How can a binder grip a surface where greasy helical side chains lie beside charged groups and a polar loop? It has to cover the hydrocarbon while finding partners for any polar atoms it buries. Here that surface belongs to a POU-specific domain-containing protein from ray-finned fish (Actinopterygii), and the binder is a nanobody. Every structure and binding outcome below is a model's prediction, not a measurement.

Target sequence: LKILKNDLEELEQFARTFKQRRIKLGFTQGDVGLAMGKLYGNDFSQTTISRFEALNLSFKNMCKLKPLLEKWLTDAGNHHKQLH

Starting nanobody: QVQLVESGGGSVQAGGSLRLSCAASGNIDGINVMGWFRQAPGKEREGVAALSILYGKTYYADSVKGRFTVSLDNAKNTVYLQMNSLKPEDTALYYCAASEGIGYRKMHRPRFYDYWGQGTQVTVSA

A model of the two together, with the target as the first chain:
Amino acid sequence: LKILKNDLEELEQFARTFKQRRIKLGFTQGDVGLAMGKLYGNDFSQTTISRFEALNLSFKNMCKLKPLLEKWLTDAGNHHKQLH
Amino acid sequence: QVQLVESGGGSVQAGGSLRLSCAASGNIDGINVMGWFRQAPGKEREGVAALSILYGKTYYADSVKGRFTVSLDNAKNTVYLQMNSLKPEDTALYYCAASEGIGYRKMHRPRFYDYWGQGTQVTVSA
Repeated sequence: LKILKNDLEELEQFARTFKQRRIKLGFTQGDVGLAMGKLYGNDFSQTTISRFEALNLSFKNMCKLKPLLEKWLTDAGNHHKQLH
Repeated sequence: QVQLVESGGGSVQAGGSLRLSCAASGNIDGINVMGWFRQAPGKEREGVAALSILYGKTYYADSVKGRFTVSLDNAKNTVYLQMNSLKPEDTALYYCAASEGIGYRKMHRPRFYDYWGQGTQVTVSA
């Protein structure tokens, strides 16, 4: 599997943005892990989220998780706005 | 699975040099970072030097900068730690470690690494 520089930059930027948004929305890494497990049926843990944010996952796993976390972040942001 | 085997440890007088080797085998295609750690009795394991294969970045602990050099031989899948101007304070069990993580900013942290060698002893006499 070849890793393109632009793909790495996108993953790095998303990880930073995700962490900032998670914190602003008031969620712990554990909260996200639990919520992701409920949504997708997978065992997500605080450690998984922590490693994602620290870029401490393989490229393949970063690419697998990004769209799932992106979806969750969008849904969490929309729900937050509707509730005020 | 990834296996890491260290060699090159031993005893040396202060001011001497040693070169540690770490041969990686198994499913190593996904390894992006290799590093060296050390642990002296009664102390926590600490990062010594590391190399991000993906970014070409290196890390060195302040205590070893200018004396130690980490390098990689891709053909042999082997990472080296050249240790010059050795001091008694460098005495420790030295571990090789490897990570599939894509980042390089946390290469000093043991928790960043997925695979660990058994360690090789380095003893530096006054």

Numbering runs sequentially along each chain, with no antibody scheme. At the outset, the binder's CDR2 loop rests Leu54 and Tyr55 on target Leu8. In its CDR3 loop, Ile102 lies among hydrophobic target residues, Phe112 meets target Asn56, and Asp114 forms a salt bridge with target Arg51. Each round edits the current lead, initially this starting nanobody.

Round 1. Could you say whether p.Leu54Tyr + p.Tyr55Arg + p.Gly101Thr is a favourable change for binding?

Result: No, it is predicted to be unfavourable. In the lead, Leu54 covers target Ile3 and Leu8, Tyr55 hydrogen-bonds to target Glu12, and Gly101 grazes the target loop from Leu55 to Leu57. The variant cannot be placed reliably, and no single edit can be blamed.

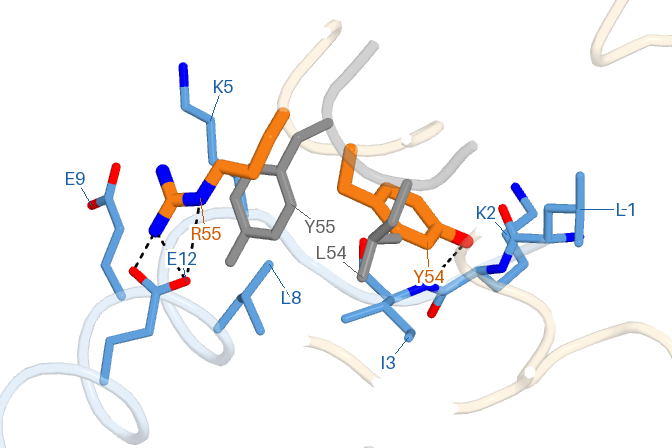
Edits p.Leu54Tyr + p.Tyr55Arg near target Ile3, Leu8 and Glu12, with old side chains gray, new ones orange and target residues blue. The close-ups each come from a single predicted structure, whose polar contacts are dashed; the text follows the consensus of the predictions, so the two can differ.

Round 2. Characterise the binding outcome of p.Ser99Lys + p.Ile102Tyr + p.Phe112Ile.

Result: Predicted binding is greatly impaired, with no trustworthy arrangement of the complex. Ser99 only brushes target Asn56, which Phe112 leans on, but Ile102 nestles among target Leu8, Leu11, Leu55, Phe59 and Met62. Tyrosine may be too bulky there, though the accompanying edits could also matter.

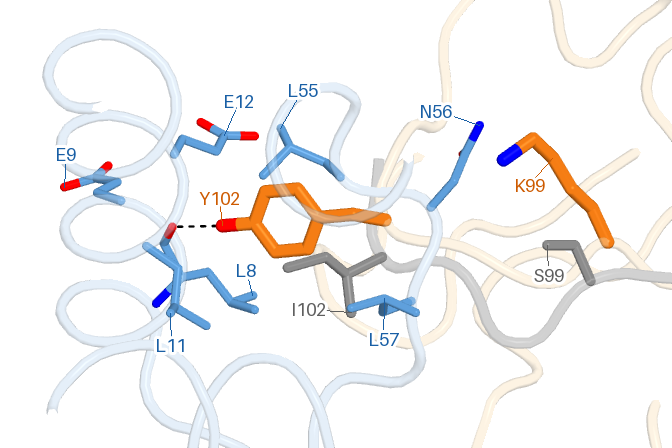
Edits p.Ile102Tyr + p.Ser99Lys with target Leu8, Leu11, Leu55 and Asn56.

Round 3. Does p.Tyr55Asn + p.Gly101Arg + p.Arg111His make this a weaker binder?

Result: Yes, much weaker by prediction, and its position is uncertain. Asparagine may fall short of target Glu12, and arginine may crowd the target loop beside Gly101. Arg111 bonds to target Asn56 through its backbone, which histidine could in principle preserve. These effects cannot be separated.

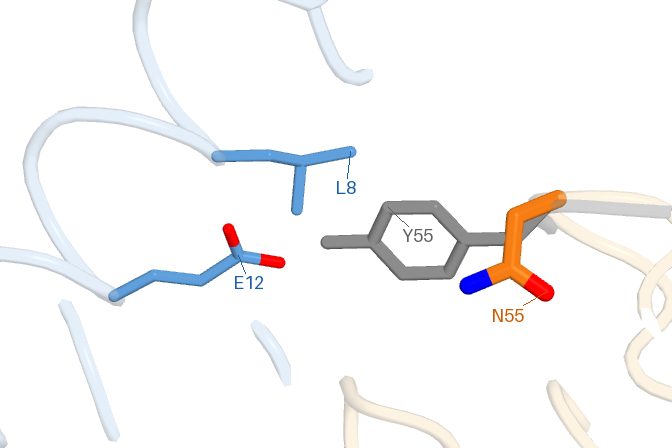
Edit p.Tyr55Asn near target Leu8 and Glu12, laid onto the earlier design's pose.

Round 4. Were the binder to carry p.Gly101Ile, how would it fare against the current lead?

Result: Likely worse. Isoleucine presses on target Asn56 and Leu57, which glycine only skims. However, neighbouring Ile102 loses touch with target Leu11 and Met62, and its backbone hydrogen bond to target Leu55 breaks. The added bulk seems to lever a more valuable residue out of place.

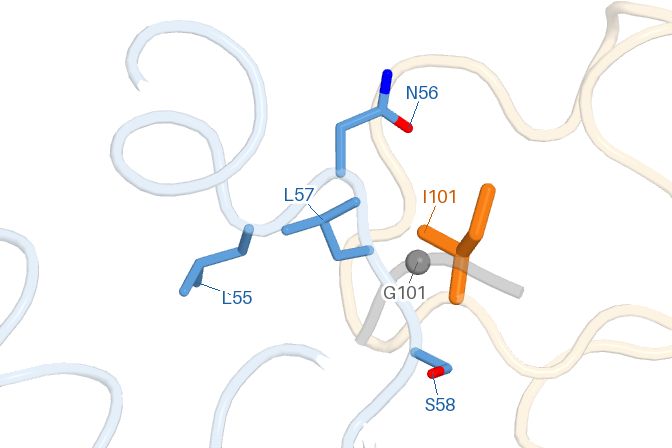
Edit p.Gly101Ile beside target Leu55 through Ser58.

Round 5. Is p.Phe112Lys a favourable change for binding?

Result: Yes, it is predicted to be favourable, and the variant becomes the current lead. Where phenylalanine simply rests against target Asn56, lysine hydrogen-bonds to it through both side chain and backbone. Polar partners suit an amide, which may outweigh the loss of binder Arg111's backbone bond to that residue.

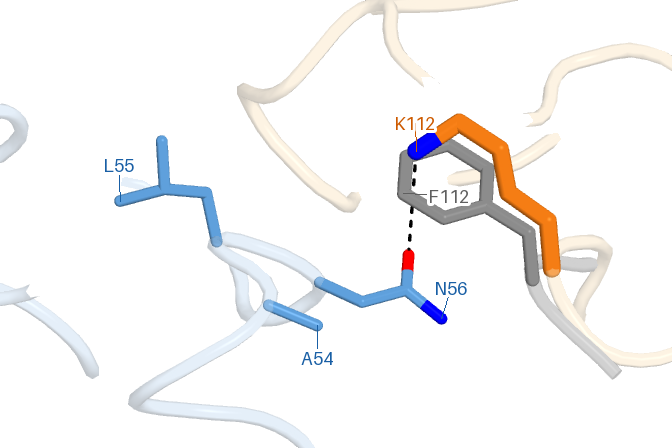
Edit p.Phe112Lys near target Ala54, Leu55 and Asn56.

Round 6. Characterise the binding outcome of p.Tyr55Phe + p.Glu100Thr + p.Ile102Val.

Result: Modelled binding is severely impaired, and no dependable pose emerges. Phenylalanine lacks the hydroxyl that Tyr55 offers target Glu12, threonine shortens the side chain lying on target Ser58, and valine brings less hydrocarbon to Ile102's pocket. Any of these could contribute.

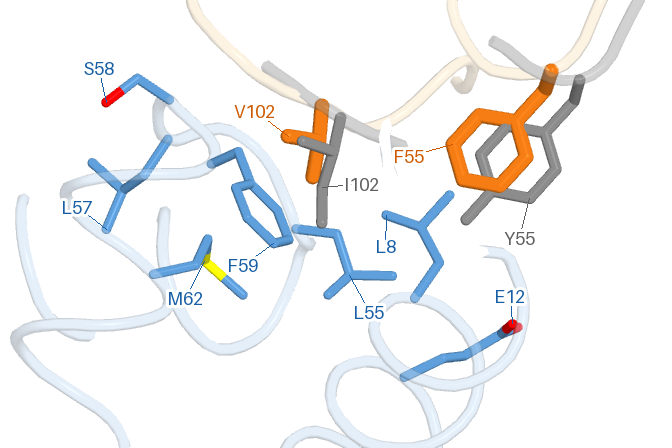
Edits p.Ile102Val + p.Tyr55Phe with target Leu8, Glu12, Phe59 and Met62.

Round 7. Might p.Leu54Trp make this a weaker binder?

Result: Not weaker; stronger, in fact, according to the prediction. The edit joins Lys112 in the current lead. Tryptophan touches target Ile3 and Leu8 just as leucine does, so the contacts alone do not explain the gain. Its broad ring may cover them more fully.

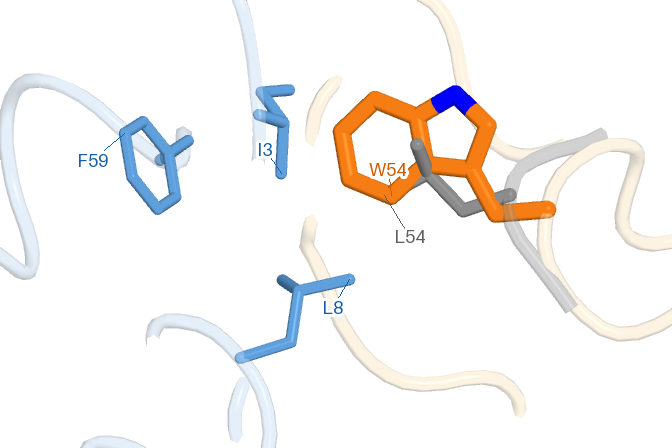
Edit p.Leu54Trp with target Ile3, Leu8 and Phe59.

Round 8. With p.Gly101Tyr, how would the binder fare against the current lead?

Result: Likely far worse, with no convincing placement on the target. Gly101 lies lightly along target Leu55 through Ser58. An aromatic ring probably cannot fit there without shifting CDR3, consistent with the disturbance isoleucine causes.

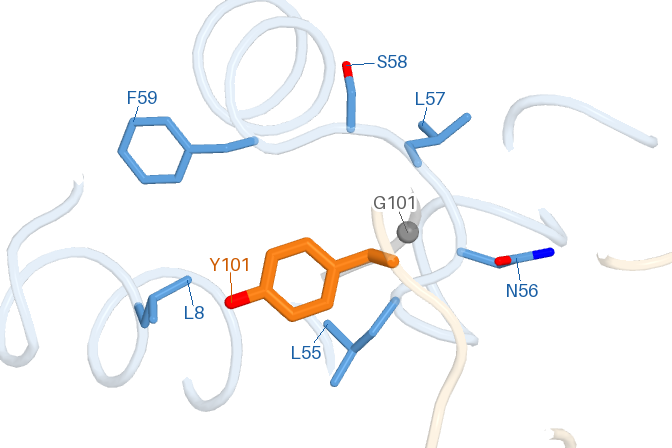
Edit p.Gly101Tyr beside target Leu55 through Phe59, laid onto the earlier design's pose.

Round 9. Could you say whether p.Trp54Val favours binding?

Result: No, it is predicted to be strongly unfavourable. Valine still touches target Leu8 but no longer reaches target Ile3, and a new contact between binder Tyr55 and target Leu8 does not compensate. Tryptophan outperforms both leucine and valine, suggesting that this patch rewards hydrophobic reach.

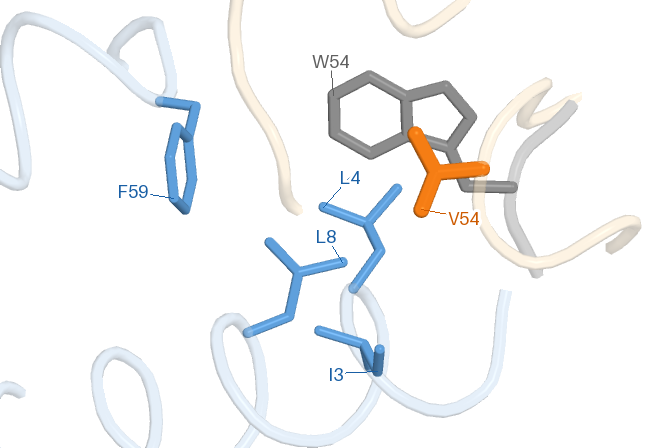
Edit p.Trp54Val with target Ile3, Leu8 and Phe59.

Round 10. Characterise the binding outcome of p.Lys112Glu.

Result: Predicted binding is badly impaired, and the complex becomes uncertain. Lysine donates a hydrogen bond to target Asn56, whereas glutamate's carboxylate can only accept one. Since phenylalanine is tolerated without donating, the negative charge may be the greater problem.

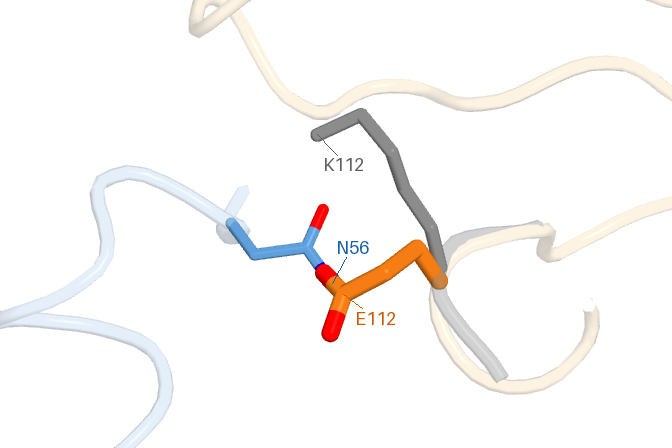
Edit p.Lys112Glu beside target Asn56, laid onto the earlier design's pose.

Round 11. Does p.Tyr55Arg + p.Glu100Gln + p.Lys112Trp weaken the binder?

Result: No, predicted binding is stronger, and all three edits enter the current lead. Arg55 replaces a hydrogen bond to target Glu12 with a salt bridge, while Gln100 keeps the contact with target Ser58. Trp112 trades lysine's side-chain bond for packing across target Ala54, Leu55 and Asn56, and bonds to the last through its backbone. Binder Trp54 also reaches target Phe59. The credit belongs to the set: Arg55 also appears in round 1, with different companions and the opposite outcome.

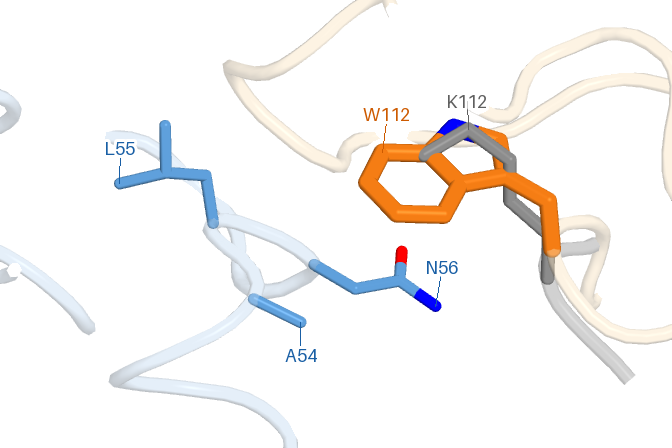
Edit p.Lys112Trp with target Ala54, Leu55 and Asn56.

Round 12. Were the binder to carry p.Arg55Ile + p.Gln100Asn + p.Ile102Tyr, how would it compare with the current lead?

Result: Likely much worse, with no reliable binding geometry. Isoleucine cannot form a salt bridge with target Glu12, asparagine has less reach toward target Ser58, and tyrosine may overfill Ile102's pocket. As in round 2, Tyr102 is suspect but is not tested alone.

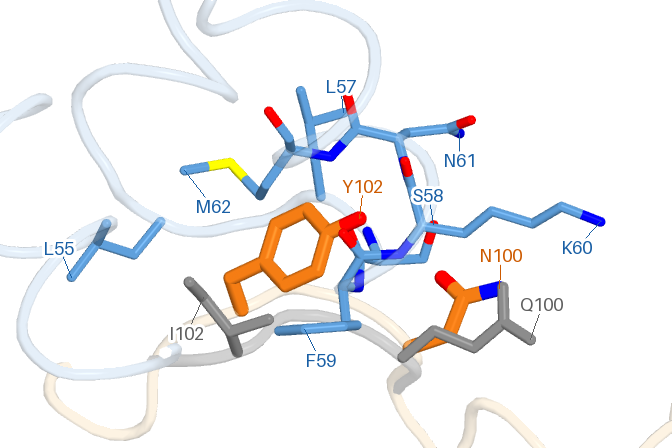
Edits p.Ile102Tyr + p.Gln100Asn near target Leu55, Ser58, Phe59 and Met62, laid onto the earlier design's pose.

Round 13. Is p.Ile102Thr a favourable change?

Result: No, the prediction is strongly unfavourable. Threonine keeps the backbone hydrogen bonds to target Leu55 and Leu57, adds a side-chain bond to the former's backbone, and touches target Ser58 and Phe59. Yet packing against target Leu8, Leu11, Leu55 and Met62 disappears. An extra hydrogen bond apparently cannot repay that lost hydrophobic burial.

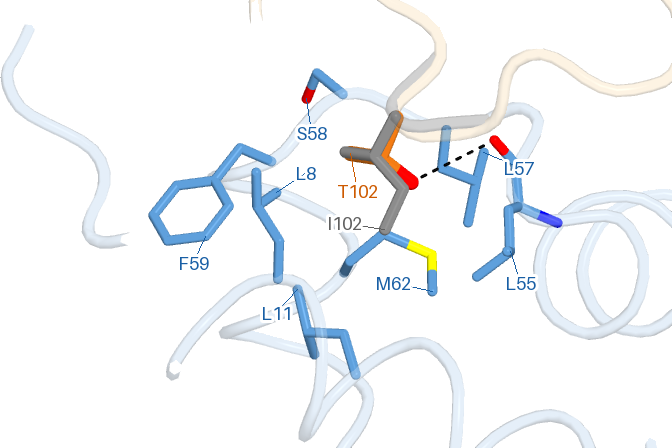
Edit p.Ile102Thr among target Leu8, Leu11, Leu55, Phe59 and Met62.

Round 14. Characterise the binding outcome of p.Gly101Glu.

Result: Computed binding is sharply impaired, leaving the binder's placement in doubt. Glutamate puts bulk and charge where glycine skirts target Leu55 through Leu57. Hydrophobic, aromatic and acidic replacements each lose ground on their own, pointing to limited space or a need for glycine's flexibility.

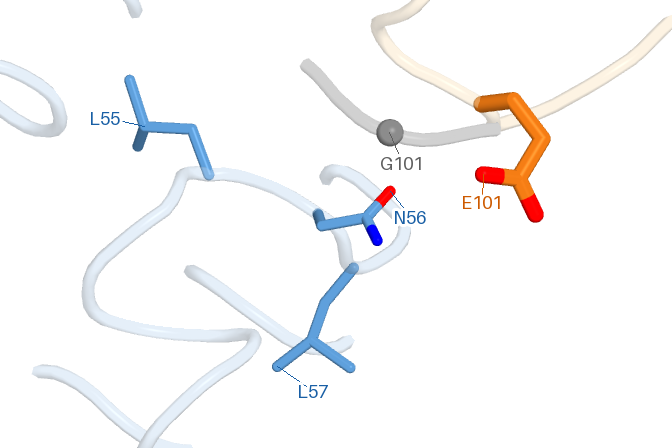
Edit p.Gly101Glu beside target Leu55, Asn56 and Leu57.

Round 15. Might p.Trp112Asn make this a weaker binder?

Result: Yes, it is expected to be far weaker. Asparagine touches and hydrogen-bonds to target Asn56, but gives up tryptophan's coverage of target Ala54 and Leu55 and its backbone bond. A side-chain bond accompanies the gain with lysine, yet seems a poor substitute for tryptophan's wider contact.

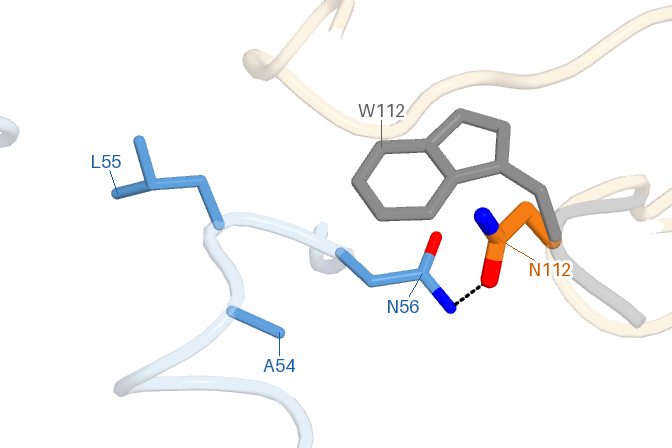
Edit p.Trp112Asn with target Ala54, Leu55 and Asn56.

Round 16. With p.Gly103Val, how would the binder fare against the current lead?

Result: Likely far worse, and no credible pose is found. Gly103 makes a backbone-to-backbone hydrogen bond with target Leu55. A branched side chain may obstruct that close approach or disfavour the loop shape it requires.

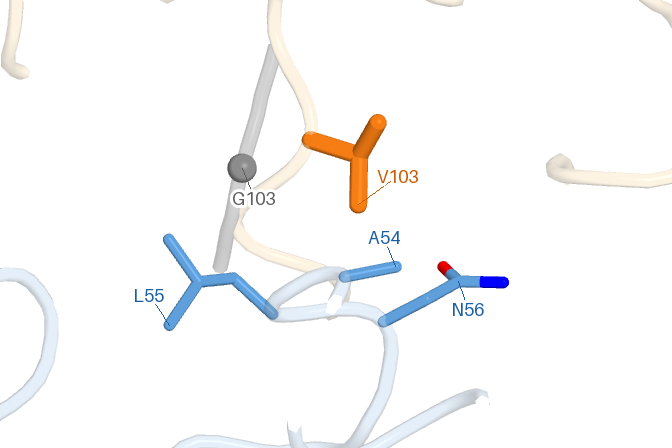
Edit p.Gly103Val near target Ala54, Leu55 and Asn56.

The best design overall is the lead from round 11, carrying p.Leu54Trp + p.Tyr55Arg + p.Glu100Gln + p.Phe112Trp relative to the start. It is predicted to bind far better than the starting nanobody, and its interface is modelled with confidence.

Final nanobody: QVQLVESGGGSVQAGGSLRLSCAASGNIDGINVMGWFRQAPGKEREGVAALSIWRGKTYYADSVKGRFTVSLDNAKNTVYLQMNSLKPEDTALYYCAASQGIGYRKMHRPRWYDYWGQGTQVTVSA

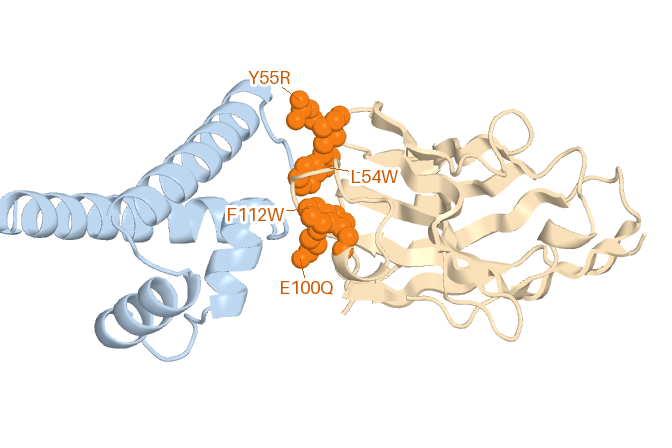
The whole final complex, with the target pale blue, the binder pale orange and side chains that differ from the start as orange spheres.

What does this target want from a binder? The predictions favour isoleucine at binder position 102, filling the pocket of target Leu8, Leu11, Leu55, Phe59 and Met62 while its backbone pairs with the target loop. They favour glycine on both sides, at 101 and 103. At binder position 54 they prefer a large hydrophobe, with tryptophan spanning target Leu1, Ile3, Leu8 and Phe59. At 112, tryptophan serves in the best combination, and lysine improves on phenylalanine.

Around this core, the favoured design pairs Arg55 with target Glu12, Asp114 with target Arg51, and Gln100 with target Ser58, though none of these is tested alone. The predictions argue against adding side chains at binder positions 101 or 103, making 102 smaller and polar, shrinking 54, or placing an acidic or short polar residue at 112.